# Mutating a minibinder against EutN

The target is the bacterial ethanolamine utilization protein EutN.

Target sequence: MLLGKVIGNVVATRKDETLVGTKMLITLPVDLDGNPAGQPFVAVDTVGAGVGELVLYVTGSVAPFAVRRGEVPIDAAIIGIVDKLEWQRS

Starting binder sequence: HPRRVFVRSITMRTGIDKSRLYALGEEFIEMIERILGIRVIAREAELREAPDSARLSLRLPWEGGRNPVLAALIWTQSGDRKTLTLEAILID

A model of the two together, with the target as the first chain:
Amino acid sequence: MLLGKVIGNVVATRKDETLVGTKMLITLPVDLDGNPAGQPFVAVDTVGAGVGELVLYVTGSVAPFAVRRGEVPIDAAIIGIVDKLEWQRS
Amino acid sequence: HPRRVFVRSITMRTGIDKSRLYALGEEFIEMIERILGIRVIAREAELREAPDSARLSLRLPWEGGRNPVLAALIWTQSGDRKTLTLEAILID
């Protein structure tokens, strides 16, 4: 479970038909301070996130839980649009 | 003085059903371990459900820690809108 910032859409001439009704978003991993924490990657959007939004995503074995059933070739899924984040370190 | 690190809340709109809370709990534990630099050694969980809500409460003892991490995943639904709140508290 990781934080990311949506930085763009996937623009493609074709999409996998099992993803009909699902968008693919270019997602930048971020830390709790909003700083980049890795390289951008493509995630399946199940929640209608837009560019500039803070999201929570999952990778690997749990990513299929975020996407509707079927054979979906996904590496990561956006599971939520973060509305509020409060984090303190002492 | 004790050191405290807590996520007061991460509140999000989600499409995830409450039936997935145990799996999300494991993902949240991994996030907690990464943020705090700790290794959780046990998972004490309690799930409470209602028609439009669910709470997974977690008590997470960790290697070398005096106090467990207390965490919760709180799922609510109002109409067609689903909300997930993640909470974690550590007082060490």
């Amino acid at each position: 479970m990781l934080l990311g910032k949506v930085i763009g859409n996937v623009v493609a001439t074709r999409k996998d038909e099992t993803l009909v009704g699902t968008k693919m978003l270019i997602t930048l991993p971020v830390d709790l301070d909003g700083n980049p924490a890795g390289q951008p990657f493509v995630a399946v959007d199940t929640v209608g996130a837009g560019v500039g939004e803070l999201v929570l995503y999952v990778t690997g074995s749990v990513a299929p839980f975020a996407v509707r059933r079927g054979e979906v070739p996904i590496d990561a899924a956006i599971i939520g649009i973060v509305d509020k984040l409060e984090w303190q370190r002492s | 003085h004790p050191r405290r690190v807590f996520v007061r809340s991460i509140t999000m709109r989600t499409g995830i059903d409450k039936s997935r809370l145990y799996a999300l709990g494991e993902e949240f534990i991994e996030m907690i371990e990464r943020i705090l630099g700790i290794r959780v050694i046990a998972r004490e969980a309690e799930l409470r459900e209602a028609p439009d809500s669910a709470r997974l409460s977690l008590r997470l003892p960790w290697e070398g820690g005096r106090n467990p991490v207390l965490a919760a995943l709180i799922w609510t639904q109002s109409g067609d809108r689903k909300t997930l709140t993640l909470e974690a508290i550590l007082i060490d």

All structures and binding outcomes described here are computed predictions, not measurements.

## Trial 1: V5L

Should V5L be made, recognition of the target is predicted to continue essentially unaltered. Val5, in the binder's first strand, rests against target Trp87, whereas Leu5 makes a backbone hydrogen bond with target Ser90. Binder Glu27 also loses contact with target Val62. The changes may offset each other, and the starting design remains the parent sequence.

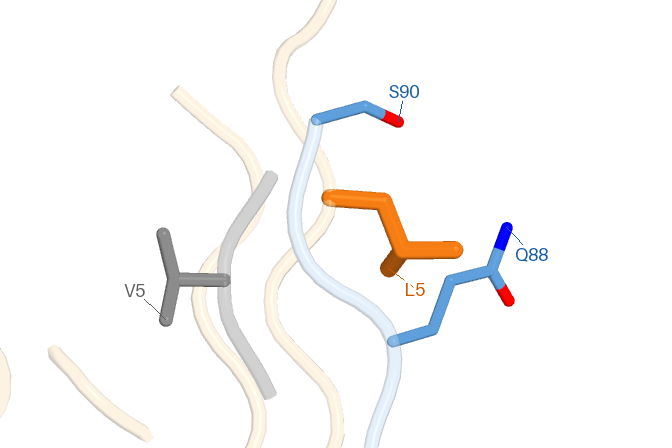
V5L near target Gln88 and Ser90, with the old binder overlaid on the new pose, the old side chain gray, the new one orange and target residues blue. Dashes in these pictures mark polar contacts in a single prediction; the description keeps to bonds found in a majority of the models.

## Trial 2: E27Y/M31I

E27Y/M31I, when compared with the parent sequence, produces looser predicted binding. In the binder's first helix, Glu27 hydrogen-bonds to the backbone of target Met1 and touches Met1, Val58 and Val62. Tyr27 lacks that bond and lies against target Leu2 and Val58. Flexible Met31 reaches target Met1, Leu3 and Leu56, but shorter, branched Ile31 reaches only Met1. Binder Arg34 also lets go of target Met1 and Leu2. Either mutation could be responsible, and neither is kept.

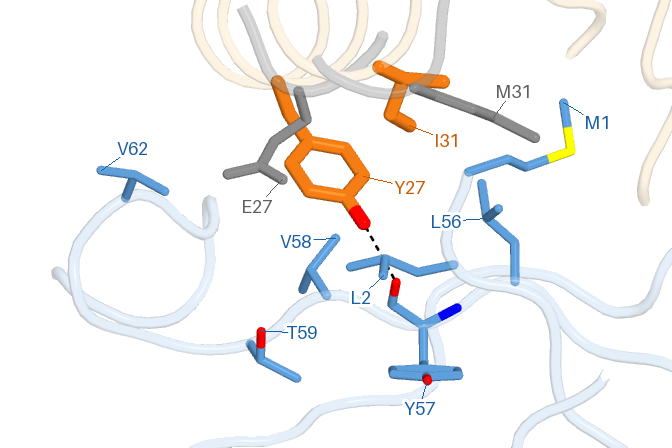
E27Y/M31I among target residues including Met1, Leu2, Leu56, Val58 and Val62.

## Trial 3: I16L/F28I

Due to I16L/F28I, the modelled interaction is undermined. In the parent sequence, loop residue Ile16 leans on target Ile79, and helix residue Phe28 on target Met1. The variant cannot be placed reliably, so its contacts are unknown. Both replacements are hydrophobic, which suggests that shape matters at one or both sites. The pair is dropped.

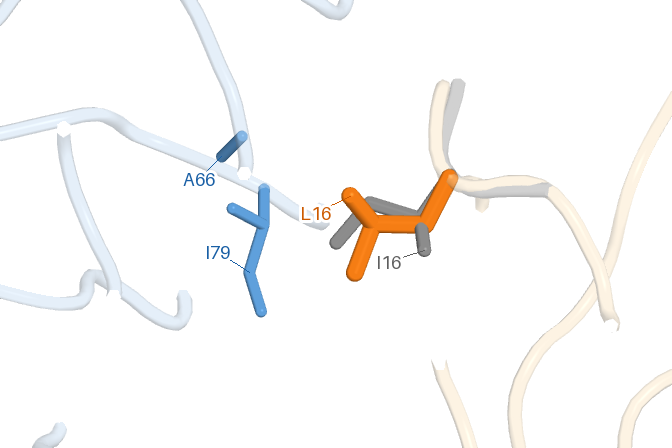
I16L with target Ala66 and Ile79.

## Trial 4: I35L

Judged against the parent sequence, I35L confers no real change in predicted binding. Ile35, in the binder's first helix, touches target Leu32 and Trp87, while Leu35 retains only Leu32. The contact with Trp87 seems dispensable, but nothing is gained and Ile35 stays.

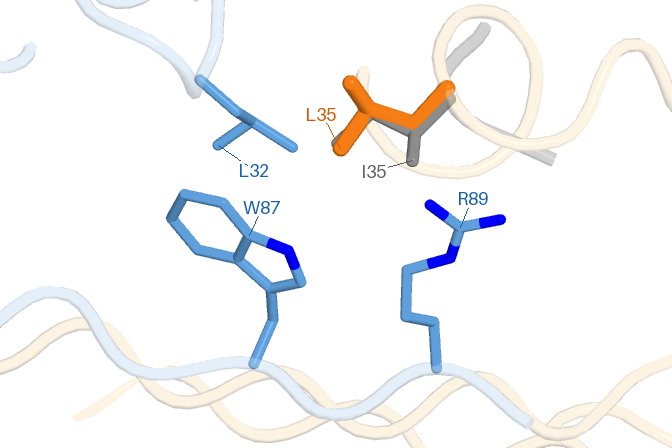
I35L beside target Leu32, Trp87 and Arg89.

## Trial 5: I35A

As long as I35A is included, the binder is expected to track the parent sequence closely. Unlike isoleucine, the small alanine only grazes target Leu32 and Trp87, while binder Ile10 picks up contact with Trp87. That may compensate, or position 35 may simply contribute little. The mutation is not adopted.

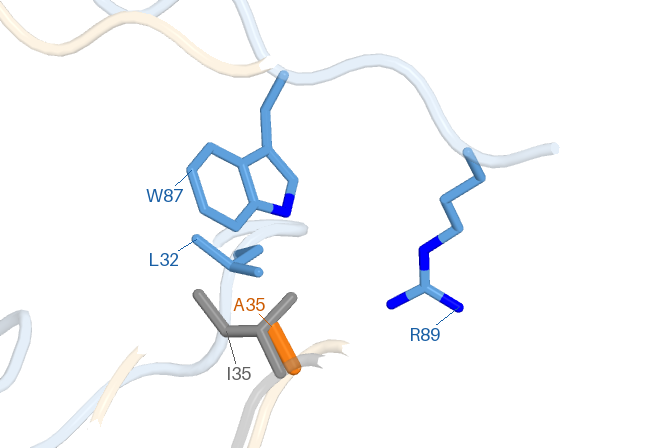
I35A beside target Leu32, Trp87 and Arg89.

## Trial 6: T11V

In terms of predicted binding, T11V is an improvement over the parent sequence. Thr11, in the binder's first strand, forms backbone hydrogen bonds with target Asp83 and Lys84. Val11 keeps them and also packs against Lys84. Swapping a hydroxyl for a methyl preserves the branched shape that strands favor, and probably suits the hydrocarbon stretch of the lysine side chain. T11V joins the parent sequence.

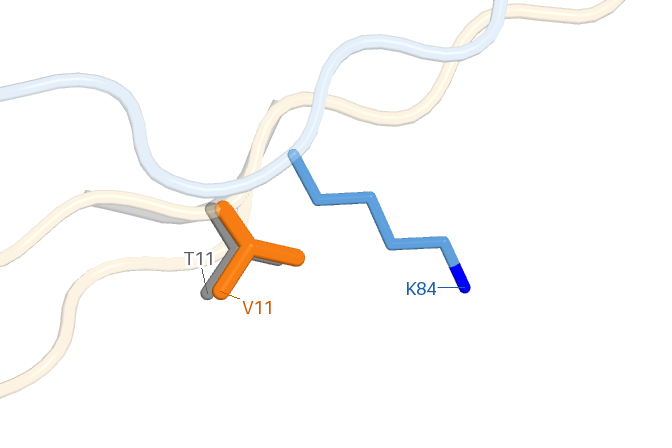
T11V next to target Lys84.

## Trial 7: I16F

Should I16F be made, recognition of the target is expected to deteriorate. Both isoleucine and phenylalanine at this binder loop position lie against target Ile79, so the contacts do not explain the loss. A rigid ring may fit less comfortably here, and Ile16 is retained.

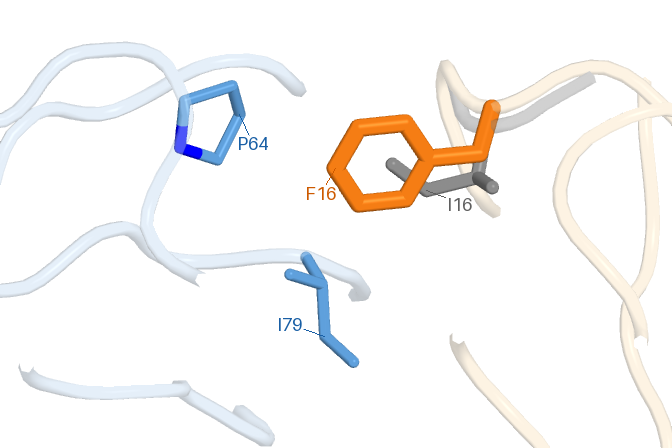
I16F with target Pro64 and Ile79.

## Trial 8: L24F

L24F, when compared with the parent sequence, produces looser computed binding. Leu24, in the binder's first helix, touches target Met1, and Phe24 extends to Val58 and Ile79 as well. Binder Arg20 gains a hydrogen bond to the backbone of target Val62, but binder Phe28 loses contact with Met1. The new ring may disturb its neighbor's packing, so a wider reach need not mean a better fit. Leu24 stays.

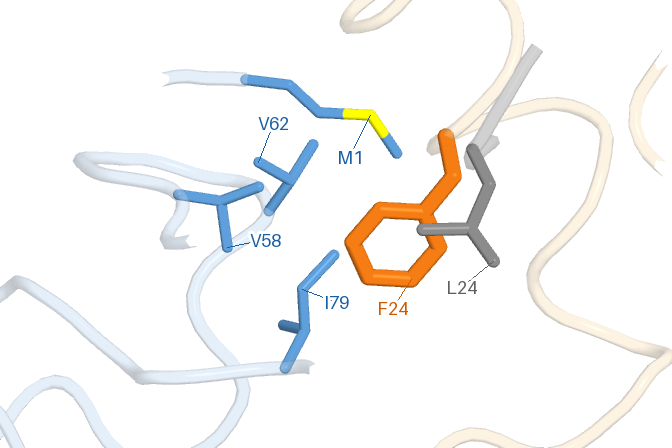
L24F among target Met1, Val58, Val62 and Ile79.

## Trial 9: V7T/G15N

Due to V7T/G15N, the predicted interaction is reinforced. In the binder's first strand, Thr7 keeps the backbone hydrogen bond that Val7 makes with target Gln88. In the following loop, Gly15 only brushes target Val47 and Ile79, whereas Asn15 hydrogen-bonds to the backbone of target Thr46. The added amide is a plausible source of the gain, although neither mutation is tested alone. Both are carried forward with T11V.

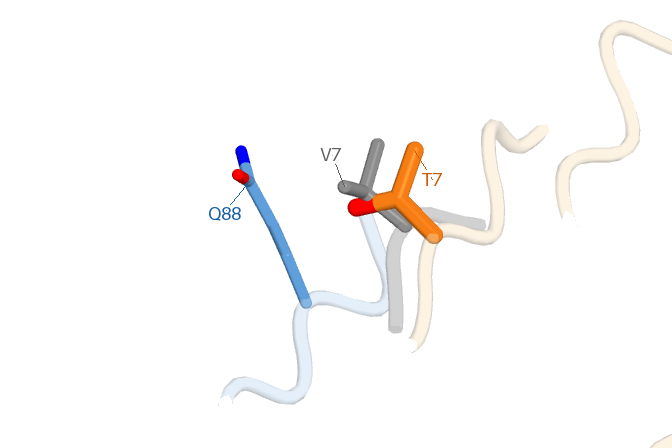
V7T next to target Gln88.

## Trial 10: R4N

Judged against the parent sequence, R4N confers no appreciable change in modelled binding. At the start of the binder's first strand, arginine and asparagine alike hardly reach target Ser90. Length and charge seem to matter little at this fringe, and Arg4 remains.

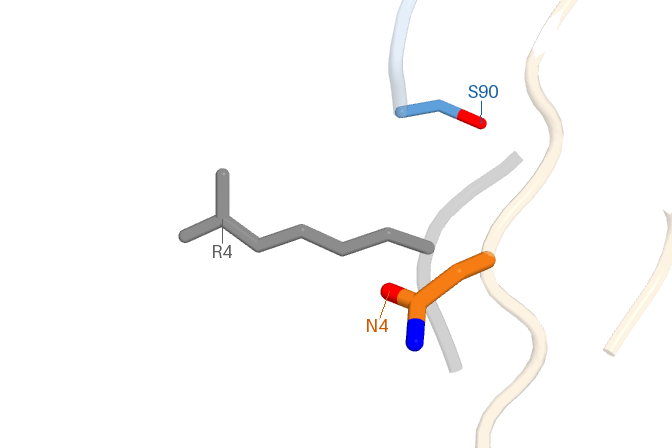
R4N near target Ser90.

## Trial 11: T7N/I10N

As long as T7N/I10N is included, the binder is predicted to underperform the parent sequence by a wide margin. In the parent's first strand, Thr7 pairs with the backbone of target Gln88, and Ile10 nestles against target Val82 and Leu85. No trustworthy pose emerges for the variant. A polar amide on that hydrophobic patch would probably shed water without finding new partners, though T7N may also contribute. Both are discarded.

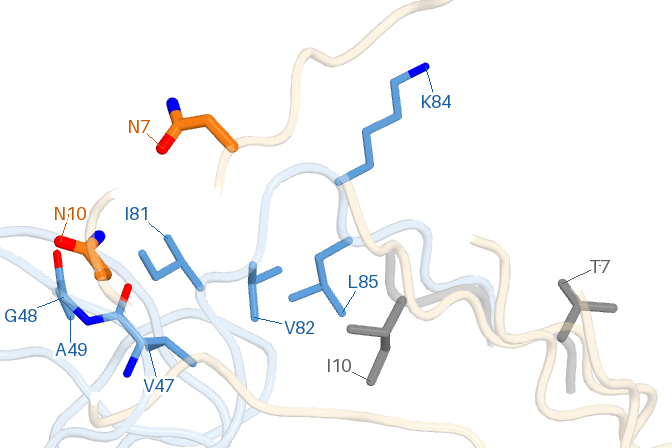
T7N/I10N overlaid on the earlier design's pose, with target residues including Ile81, Val82, Lys84 and Leu85.

## Trial 12: T7W/L86K

In terms of predicted binding, T7W/L86K is a large step backward from the parent sequence. Before the change, binder Thr7 bonds to target Gln88 through its backbone, and Leu86, in the binder's fifth strand, touches target Met1. The variant's placement is too uncertain to give contacts. Lysine may bring a charge into the nonpolar cluster around Met1, or bulky tryptophan may disturb the strand pairing. Neither is kept.

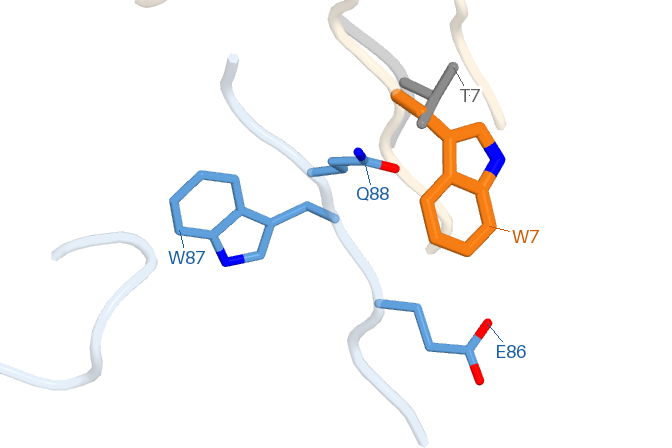
T7W with target Glu86, Trp87 and Gln88.

## Trial 13: R8K/R34V

Should R8K/R34V be made, recognition of the target is predicted to stay much the same. Arg8, in the binder's first strand, contacts target Leu32, and Lys8 adds Trp87. On the binder's helix, Arg34 hydrogen-bonds to the backbone of target Met1 and touches Leu2, while Val34 has no lasting partner.

Elsewhere, binder Met31 gains contact with target Leu3, and the backbone of binder Ile35 hydrogen-bonds to target Arg89. Gains and losses may cancel, and the parent sequence stands.

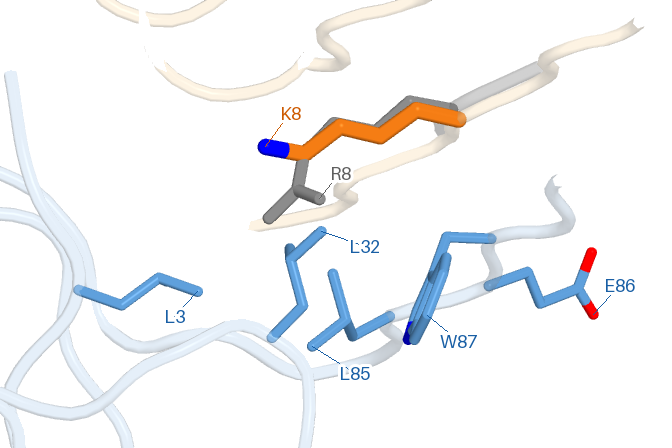
R8K among target Leu3, Leu32, Leu85, Glu86 and Trp87.

## Trial 14: R13F/I16Y

R13F/I16Y, when compared with the parent sequence, produces far looser predicted binding. Arg13 ends the binder's first strand, forming salt bridges with target Glu53 and Asp83, pairing with the backbone of Ile81, and lying against Ile81 and Asp83. Binder Ile16 meets target Ile79.

The variant has no dependable pose, but phenylalanine cannot form salt bridges, and tyrosine puts a ring where I16F already fares poorly. Both mutations may therefore contribute, and both are dropped.

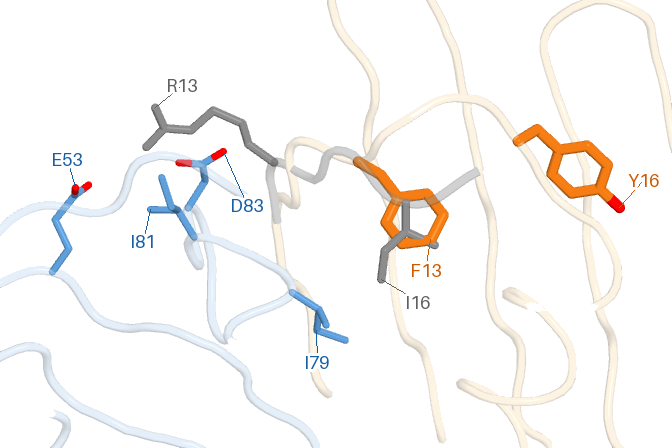
R13F/I16Y overlaid on the earlier design's pose, with target Glu53, Ile79, Ile81 and Asp83.

## Trial 15: V5S/V11L

With V5S/V11L, the modelled interaction is essentially undisturbed. Binder Ser5 keeps the backbone hydrogen bond that Val5 now makes with target Ser90. Binder Leu11, like Val11, pairs with the backbones of target Asp83 and Lys84 and rests on Lys84. Backbone bonds need no particular side chain, and leucine still supplies a nonpolar surface, which may explain the tolerance. The parent sequence keeps both valines.

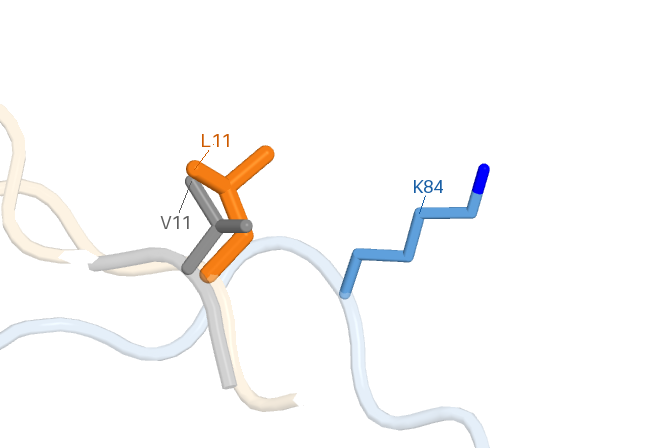
V11L next to target Lys84.

## Trial 16: R8L

Judged against the parent sequence, R8L confers greatly improved predicted binding. Binder Arg8 lies against target Leu32, yet Leu8 only skims Leu32, Leu85, Glu86 and Trp87. Meanwhile, binder Phe6 gains contact with target Arg89, and binder Met31 with target Leu3.

These contacts do not readily explain so large a gain, especially since the Met31 contact also appears with R8K/R34V. One inference is that removing a positive charge from largely hydrophobic surroundings helps, something lysine would not achieve. R8L enters the parent sequence.

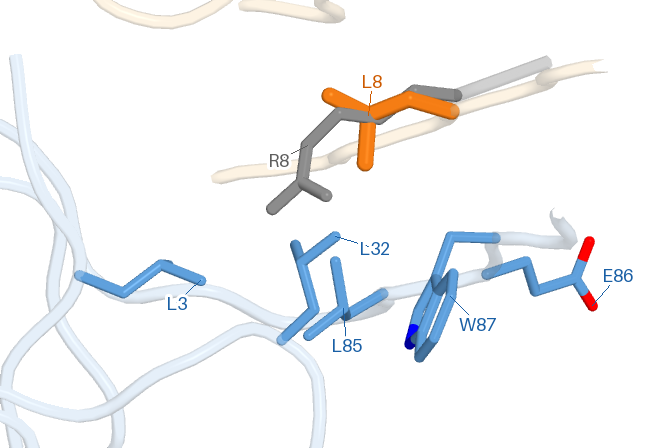
R8L among target Leu3, Leu32, Leu85, Glu86 and Trp87.

## Trial 17: R3S

As long as R3S is included, the binder is expected to keep pace with the parent sequence. Position 3 lies in the loop before the binder's first strand, where either residue scarcely meets target Ser90. There seems to be little to gain or lose, and Arg3 stays.

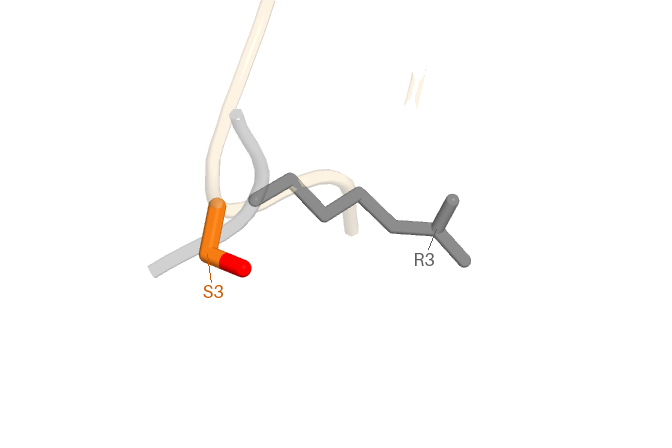
R3S, with no target residue close enough to be drawn.

## The resulting design

The best design overall carries V7T/R8L/T11V/G15N. It is predicted to bind far better than the starting design, and its interface is modelled with confidence.

Final binder sequence: HPRRVFTLSIVMRTNIDKSRLYALGEEFIEMIERILGIRVIAREAELREAPDSARLSLRLPWEGGRNPVLAALIWTQSGDRKTLTLEAILID

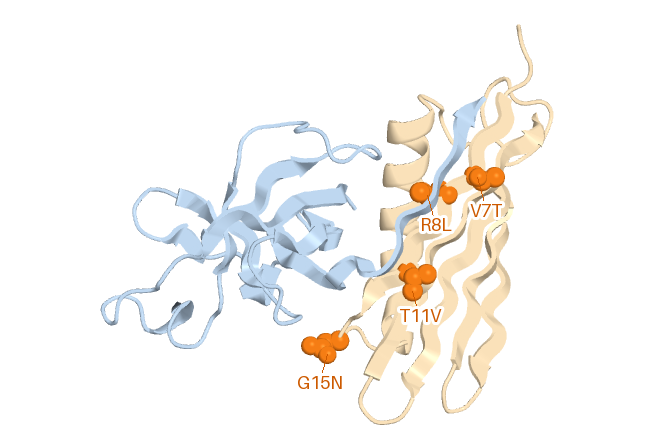
The whole final complex, with the target pale blue, the binder pale orange and the side chains that differ from the start as orange spheres.

## What EutN wants from a binder

The predictions favor a binder strand, spanning positions 5 to 13, that pairs backbone to backbone with the target from Ser90 to Ile81. Along it, they favor hydrophobic Ile10 against target Val82 and Leu85, an aliphatic residue at 11 against target Lys84, and leucine over arginine at 8. Binder Arg13 supplies the positive charge for target Glu53 and Asp83. In the binder's adjoining loop, the preferred design has Asn15 bonding to the backbone of target Thr46, and Ile16 against target Ile79.

The other anchor is target Met1, surrounded by the binder's nonpolar Leu24, Phe28, Met31 and Leu86, with binder Glu27 and Arg34 bonding to its backbone. Binder positions 3, 4, 5 and 35 tolerate the replacements tried.

The predictions argue against phenylalanine at binder positions 16 and 24. Less certainly, because the evidence comes from paired mutations, they also disfavor a polar residue at 10, a charge at 86, loss of arginine at 13, and reshaping positions 27, 28 and 31.